The target is a hemerythrin-like domain-containing protein. The site is a helical surface where charged side chains surround a patch of leucine, isoleucine and methionine.

Target sequence: MTTIFEALRESHEIQRDLAEKLLQTSGDSPERRELFKQLKNELFAHETAEDRYFYIPLMMTDPGLNITRHALAEHHEMDEMIEELTETEFSSPSWIAIAKRLSDKVHHHLKEEEHAFFQQAGKILGDEQKQALADQYKTEYQRYKEMKKDMLVKS

The starting design is a 68-residue minibinder: MSDEEIMRMLIEEFERELRELMASGKASYKSVIDIYIKYAAQLAVFDSTEAYDKLFAIFKRFLKEARR

Structure prediction before any mutation:
Amino acid sequence: MTTIFEALRESHEIQRDLAEKLLQTSGDSPERRELFKQLKNELFAHETAEDRYFYIPLMMTDPGLNITRHALAEHHEMDEMIEELTETEFSSPSWIAIAKRLSDKVHHHLKEEEHAFFQQAGKILGDEQKQALADQYKTEYQRYKEMKKDMLVKS
Amino acid sequence: MSDEEIMRMLIEEFERELRELMASGKASYKSVIDIYIKYAAQLAVFDSTEAYDKLFAIFKRFLKEARR
């Protein structure tokens, strides 16, 4: 049986892989454009489903409220860096510098979730709740993955 | 009051409170997030994807307008 933590980790591995590959690109290339598109879509789908089916349940409790505030702020910081990348020429030295900052923020955020927030959430969420949230998260994650970025969010 | 009417009222109140915050000139990420948390917690009991998507879209729009 898959828990919400295992479901979230599946996307975390995809995000790490995409972020690492993105930093290995040079200049304005088809590879850079495709990897950036994939990372944007992954972050959007993951964050939106996670906010609804992980952080909203957590914010119903005092211990979970502080975790939720922190995570929502970090999601917005990553959204801002995505917007900066969208508005920057792909060949610019600024582009790869911004991408490096985004990658660092993604890795920091994922590490916090996996090493601190999941453990705290495990004490808050019930065992059956963890399984139900995994199913709900996966359904919403897939719905957002299938949506076009410009239909939901435009920077 | 029906569930649909309550959800609509919550979303309208959420947007109104955010507009007032923005008009004050003191909007920050923290203050927008705190208002979102208040309304998201109330809305969550209805388990409505449509209502959540509306609330979330308003939230993200106002976050872009706020200051760090």

All structures and binding effects here, however plausible, are computed rather than measured. Each trial alters the best design so far, called the template.

The first trial is Tyr52→Gln in the binder's third helix, where the tyrosine rests against the target's Arg52 and Ile56. Predicted affinity is far lower. No reliable bound arrangement emerges, perhaps because glutamine cannot replace the ring's broad packing surface.

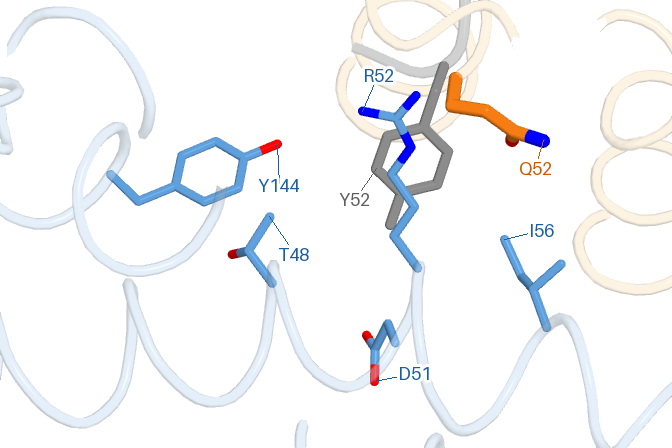
Tyr52→Gln overlaid on the earlier pose near target Arg52 and Ile56, with the old side chain gray, the new one orange and target residues blue. Throughout, dashed lines are the polar contacts of just the one model drawn; the text follows the consensus of the predictions, so the two can differ.

In the second helix, Ile37→Val shortens a side chain touching target Met59 and Leu65. This is predicted to diminish binding sharply. The variant cannot be placed with confidence, which suggests a close hydrophobic fit that depends on isoleucine's reach.

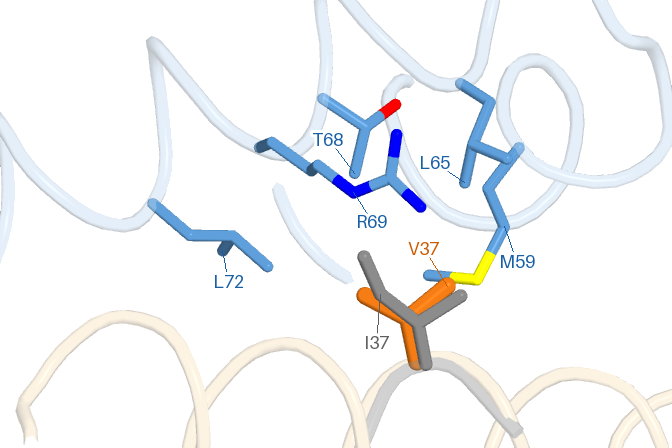
Ile37→Val overlaid on the earlier pose beside target Met59 and Leu65.

Asp34→Phe replaces the binder's salt-bridge partner for target Arg69. The swap is expected to reduce affinity greatly. The pose becomes uncertain, plausibly because a neutral ring cannot supply the charge pairing.

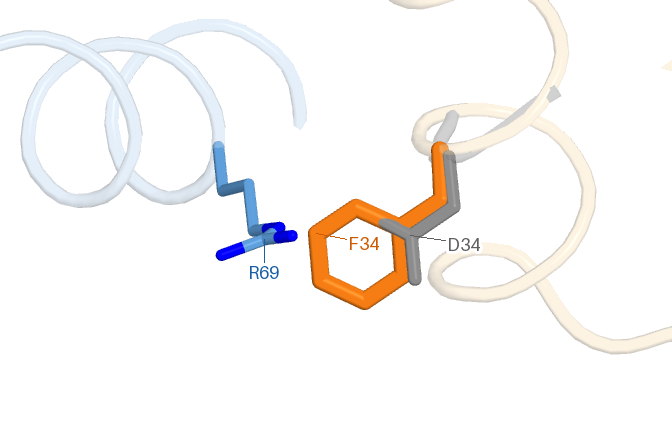
Asp34→Phe overlaid on the earlier pose next to target Arg69.

Phe59→Tyr adds a hydroxyl to a third-helix ring with no steady target contact. It is predicted to boost binding and joins the template. The tyrosine only grazes target Leu72, while binder Tyr29 shifts its hydrogen bonding from target His76 and Glu80 to Glu77. Any benefit may therefore be indirect.

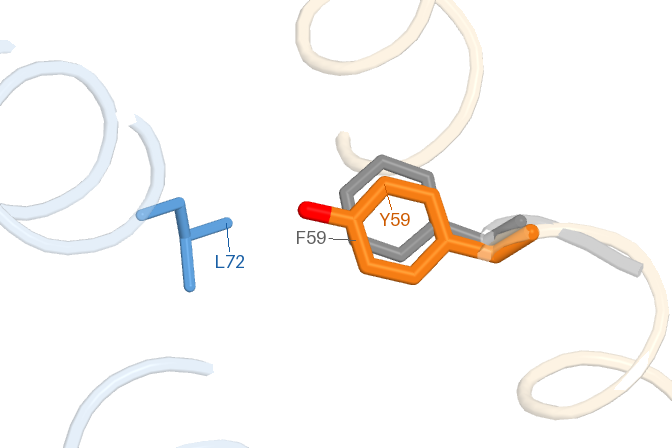
Phe59→Tyr beside target Leu72.

Thr49→Asn alters a binder residue that hydrogen-bonds to target Arg52. Predicted affinity is about the same, so threonine stays. Asparagine keeps the bond and also touches target Arg143, suggesting that either small polar side chain serves.

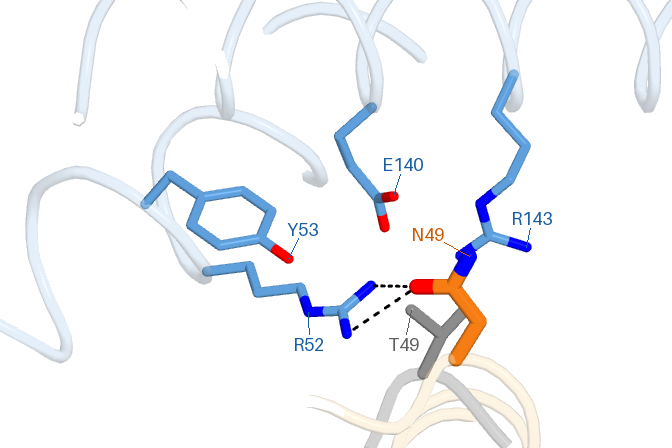
Thr49→Asn with target Arg52 and Arg143.

Near the binder's tail, Arg67→Tyr replaces a residue that lies against target Glu80 and forms a salt bridge with Glu83. Affinity is expected to fall. The ring meets target His76 and Glu80, but that probably fails to repay the lost charge pair on this acidic stretch.

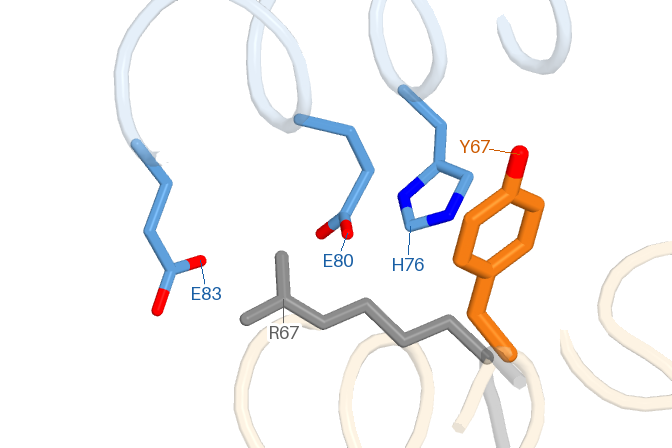
Arg67→Tyr near target His76, Glu80 and Glu83.

Ala41→Pro changes a second-helix residue that just brushes target Met60. The swap is expected to enhance affinity and is carried forward. Proline nestles against target Met59 and Met60. It often disrupts helices, but here the added nonpolar contact seems to outweigh any cost.

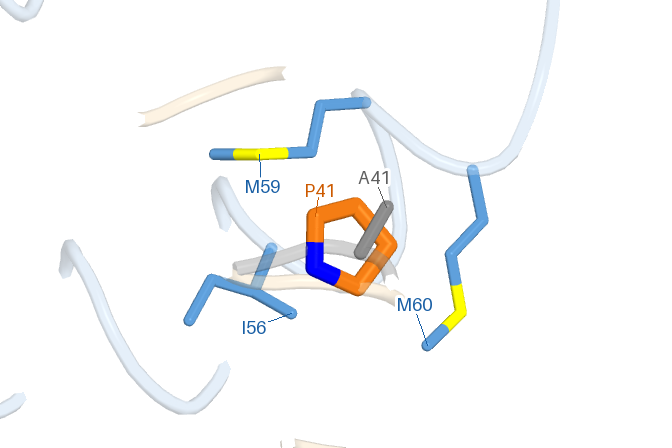
Ala41→Pro beside target Met59 and Met60.

The next trial combines Tyr36→Phe, Ile37→Phe, Phe56→Arg and Lys64→Met. In the template, Tyr36 touches target Leu72; Ile37 meets target Met59, Thr68, Arg69 and Leu72; Phe56 rests on target Thr48; and Lys64 skims target Glu83. The set is predicted to diminish binding. The binder adopts a different pose, with Phe36 on target Ile56 and Met59, Phe37 reaching target Asp51 and Arg52, and Arg56 pairing with target Asp62. No single swap can be blamed.

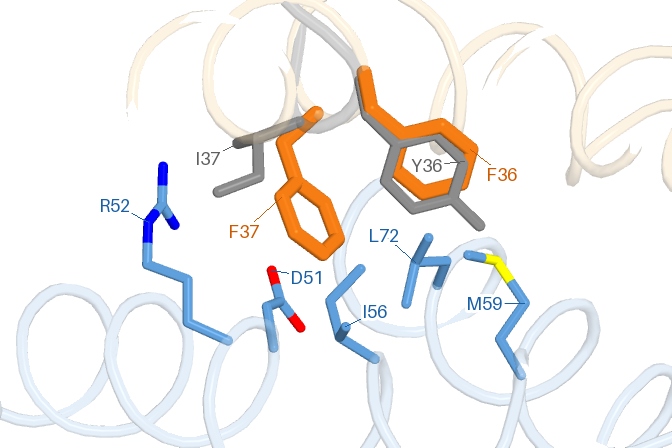
Ile37→Phe and Tyr36→Phe near target Ile56, Met59 and Leu72, with the old binder overlaid on the new pose.

Another trial combines Tyr29→Trp, Ser48→Thr, Phe56→Tyr and Leu63→Phe. Beforehand, Tyr29 contacts target Ala73, His76 and Glu77; Ser48 grazes target Arg52; Phe56 rests on target Thr48; and Leu63 touches target His76. Predicted affinity is higher, and all four swaps enter the template. Trp29 spans target His76, Glu77 and Glu80, Phe63 lies against that same histidine, and Tyr56 adds a hydrogen bond to target Asp51. The binder's Thr48 remains peripheral. Broader rings and the new bond may both help, though their effects cannot be separated.

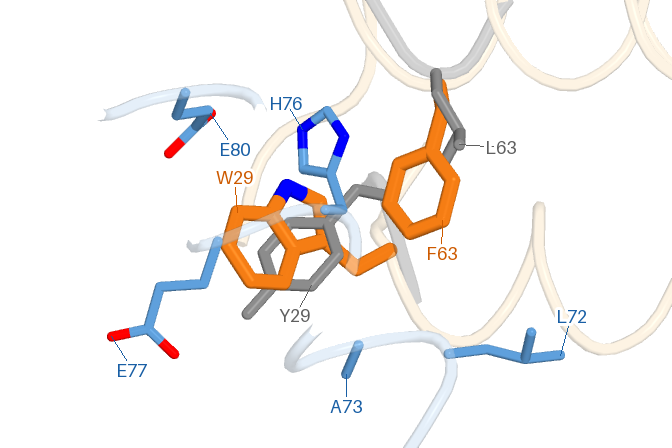
Tyr29→Trp and Leu63→Phe around target His76, Glu77 and Glu80.

Tyr36→Arg puts a charge where the binder's ring contacts target Met59 and Leu72. A steep drop in affinity is predicted. Arginine forms a salt bridge with target Asp51, but the nonpolar contacts vanish, as does binder Tyr56's hydrogen bond to that aspartate. The new bridge apparently costs more than it brings.

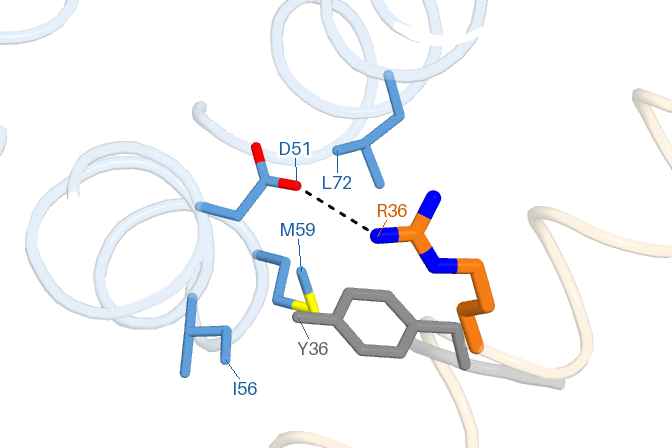
Tyr36→Arg among target Asp51, Met59 and Leu72.

Asp34→Glu lengthens the binder's acid paired with target Arg69. This is expected to reduce affinity. The bridge survives, yet binder Ile33 loses contact with that arginine, and Trp29 with target Glu77 and Glu80. The extra length may nudge the helix out of place.

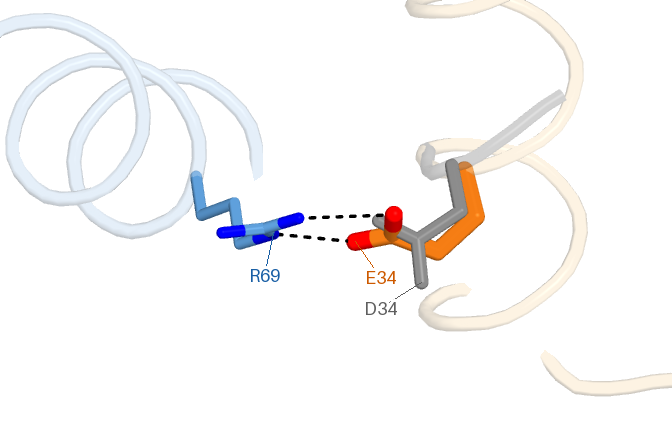
Asp34→Glu facing target Arg69.

Ile37→Tyr places a ring where the binder's isoleucine meets target Met59 and Leu65. Predicted affinity is much lower. Tyrosine touches the same pair, while target Asp51 trades its hydrogen bond from binder Tyr56 to Tyr36. These contacts hardly explain so large an effect, but alongside the valine result it suggests a strict shape requirement.

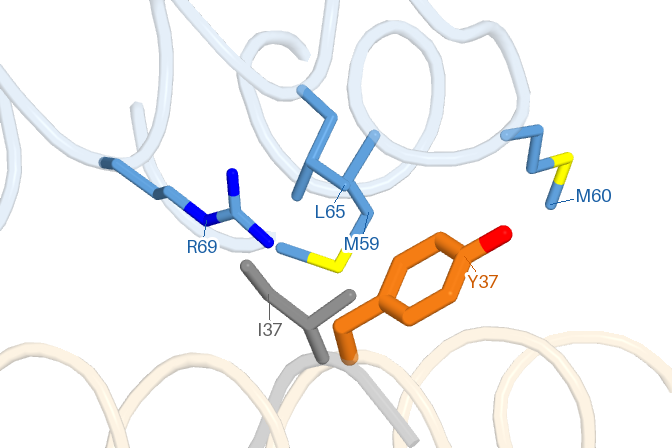
Ile37→Tyr beside target Met59 and Leu65.

Asp47→Gln, Tyr56→Ala, Lys60→Gln and Arg68→Leu come together. The binder's Asp47, Lys60 and Arg68 form salt bridges with target Arg52, Asp79 and Glu77, respectively, while Tyr56 contacts target Thr48 and Asp51. The combination is predicted to diminish binding severely. The bridges and the tyrosine's hydrogen bond disappear. Gln60 now touches target Lys149 and Leu68's backbone hydrogen-bonds to target His76, apparently poor compensation, though each swap's share is unknown.

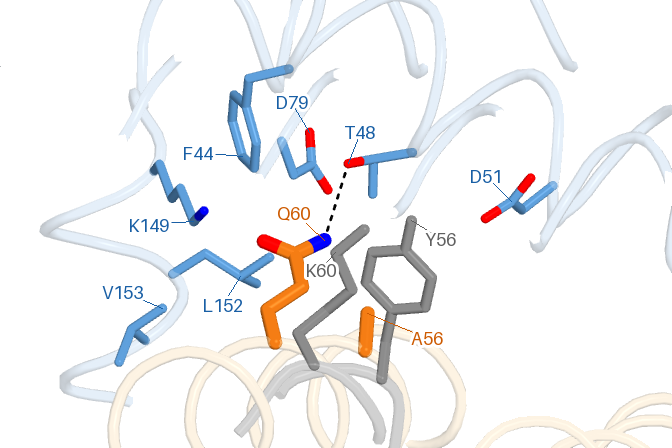
Lys60→Gln and Tyr56→Ala with target Thr48, Asp51, Asp79 and Lys149.

In a binder loop, Thr48→Glu changes a residue that only skims target Arg52. Predicted affinity holds steady, and the template keeps threonine. Glutamate makes the same glancing contact, so the position is probably too peripheral for its charge to matter.

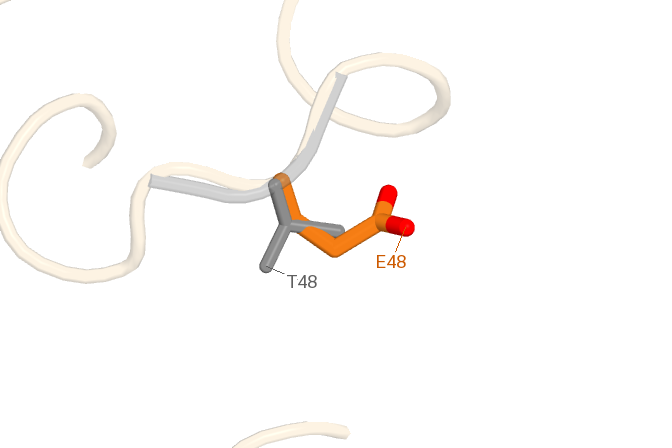
Thr48→Glu, with no target residue close enough to draw.

Phe63→Tyr adds a hydroxyl to a binder ring lying against target His76. The swap is expected to reduce affinity. Tyrosine keeps that contact, and binder Tyr59 and Lys60 also reach the histidine, but Trp29 loses its hold on target His76, Glu77 and Glu80. The rearrangement seems to come at tryptophan's expense.

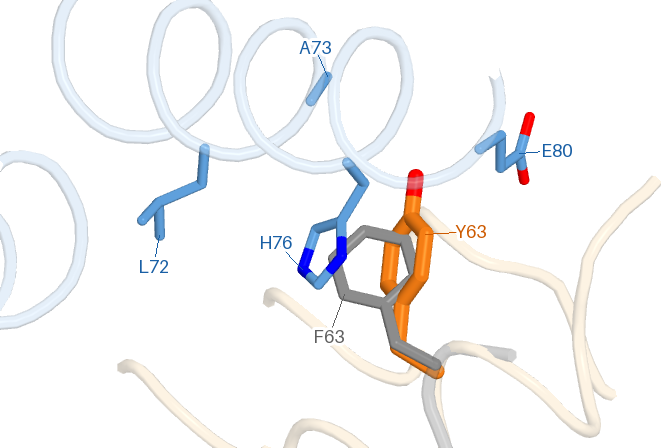
Phe63→Tyr near target His76 and Glu80.

Tyr52→Phe removes the hydroxyl from the binder ring on target Arg52 and Ile56. Predicted affinity is essentially unchanged, and tyrosine stays. Phenylalanine preserves both contacts. Given the glutamine result, the ring appears to be what counts.

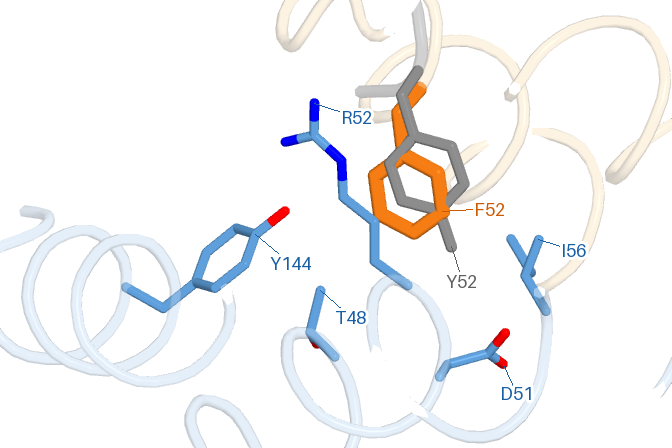
Tyr52→Phe against target Arg52 and Ile56.

Trp29→His puts a smaller ring where the binder covers target His76, Glu77 and Glu80. Predicted affinity is lower. Of those partners, histidine retains only His76, suggesting that this spot rewards a broad surface.

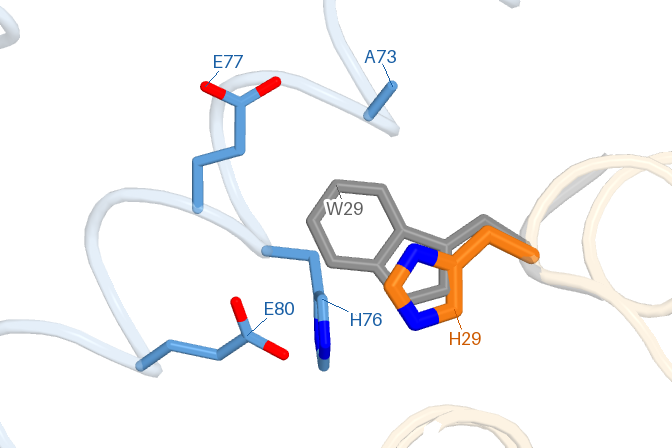
Trp29→His with target His76, Glu77 and Glu80.

The best design overall carries Tyr29→Trp, Ala41→Pro, Ser48→Thr, Phe56→Tyr, Phe59→Tyr and Leu63→Phe. Its interface is modelled with confidence, and its predicted affinity is far higher than the starting design's.

Final sequence: MSDEEIMRMLIEEFERELRELMASGKASWKSVIDIYIKYAPQLAVFDTTEAYDKLYAIYKRFFKEARR

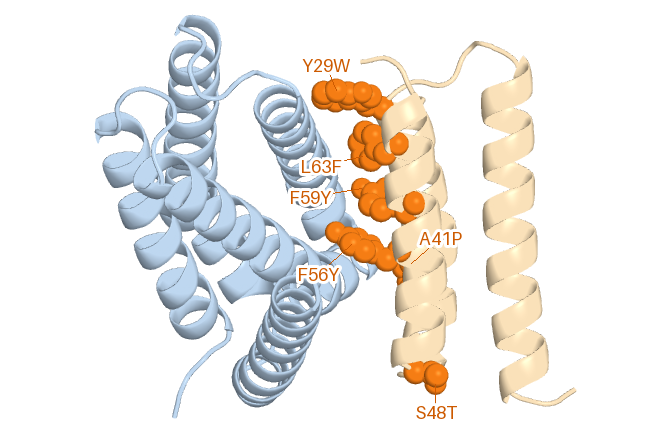
The final complex, with the target pale blue, the binder pale orange and side chains that differ from the start as orange spheres.

Against this target, the predictions favor a closely fitted nonpolar center: binder Ile33, Tyr36, Ile37 and Pro41 over the target's Met59, Met60, Leu65 and Leu72. They also favor aromatic rings around it, with tyrosine or phenylalanine at binder position 52 on target Arg52 and Ile56, Tyr56 at target Asp51, and Trp29 and Phe63 at target His76. At the rim, the preferred design matches charges, pairing binder Asp34, Asp47, Asp53, Lys60 and Arg68 with target Arg69, Arg52, Arg143, Asp79 and Glu77, respectively.

Binder positions 48 and 49 tolerate the polar alternatives tried. The predictions argue against resizing the binder's Ile37, lengthening or neutralizing Asp34, giving up the rings at 36 or 52, shrinking Trp29 to histidine, adding a hydroxyl to Phe63, or trading Arg67's charge for a ring.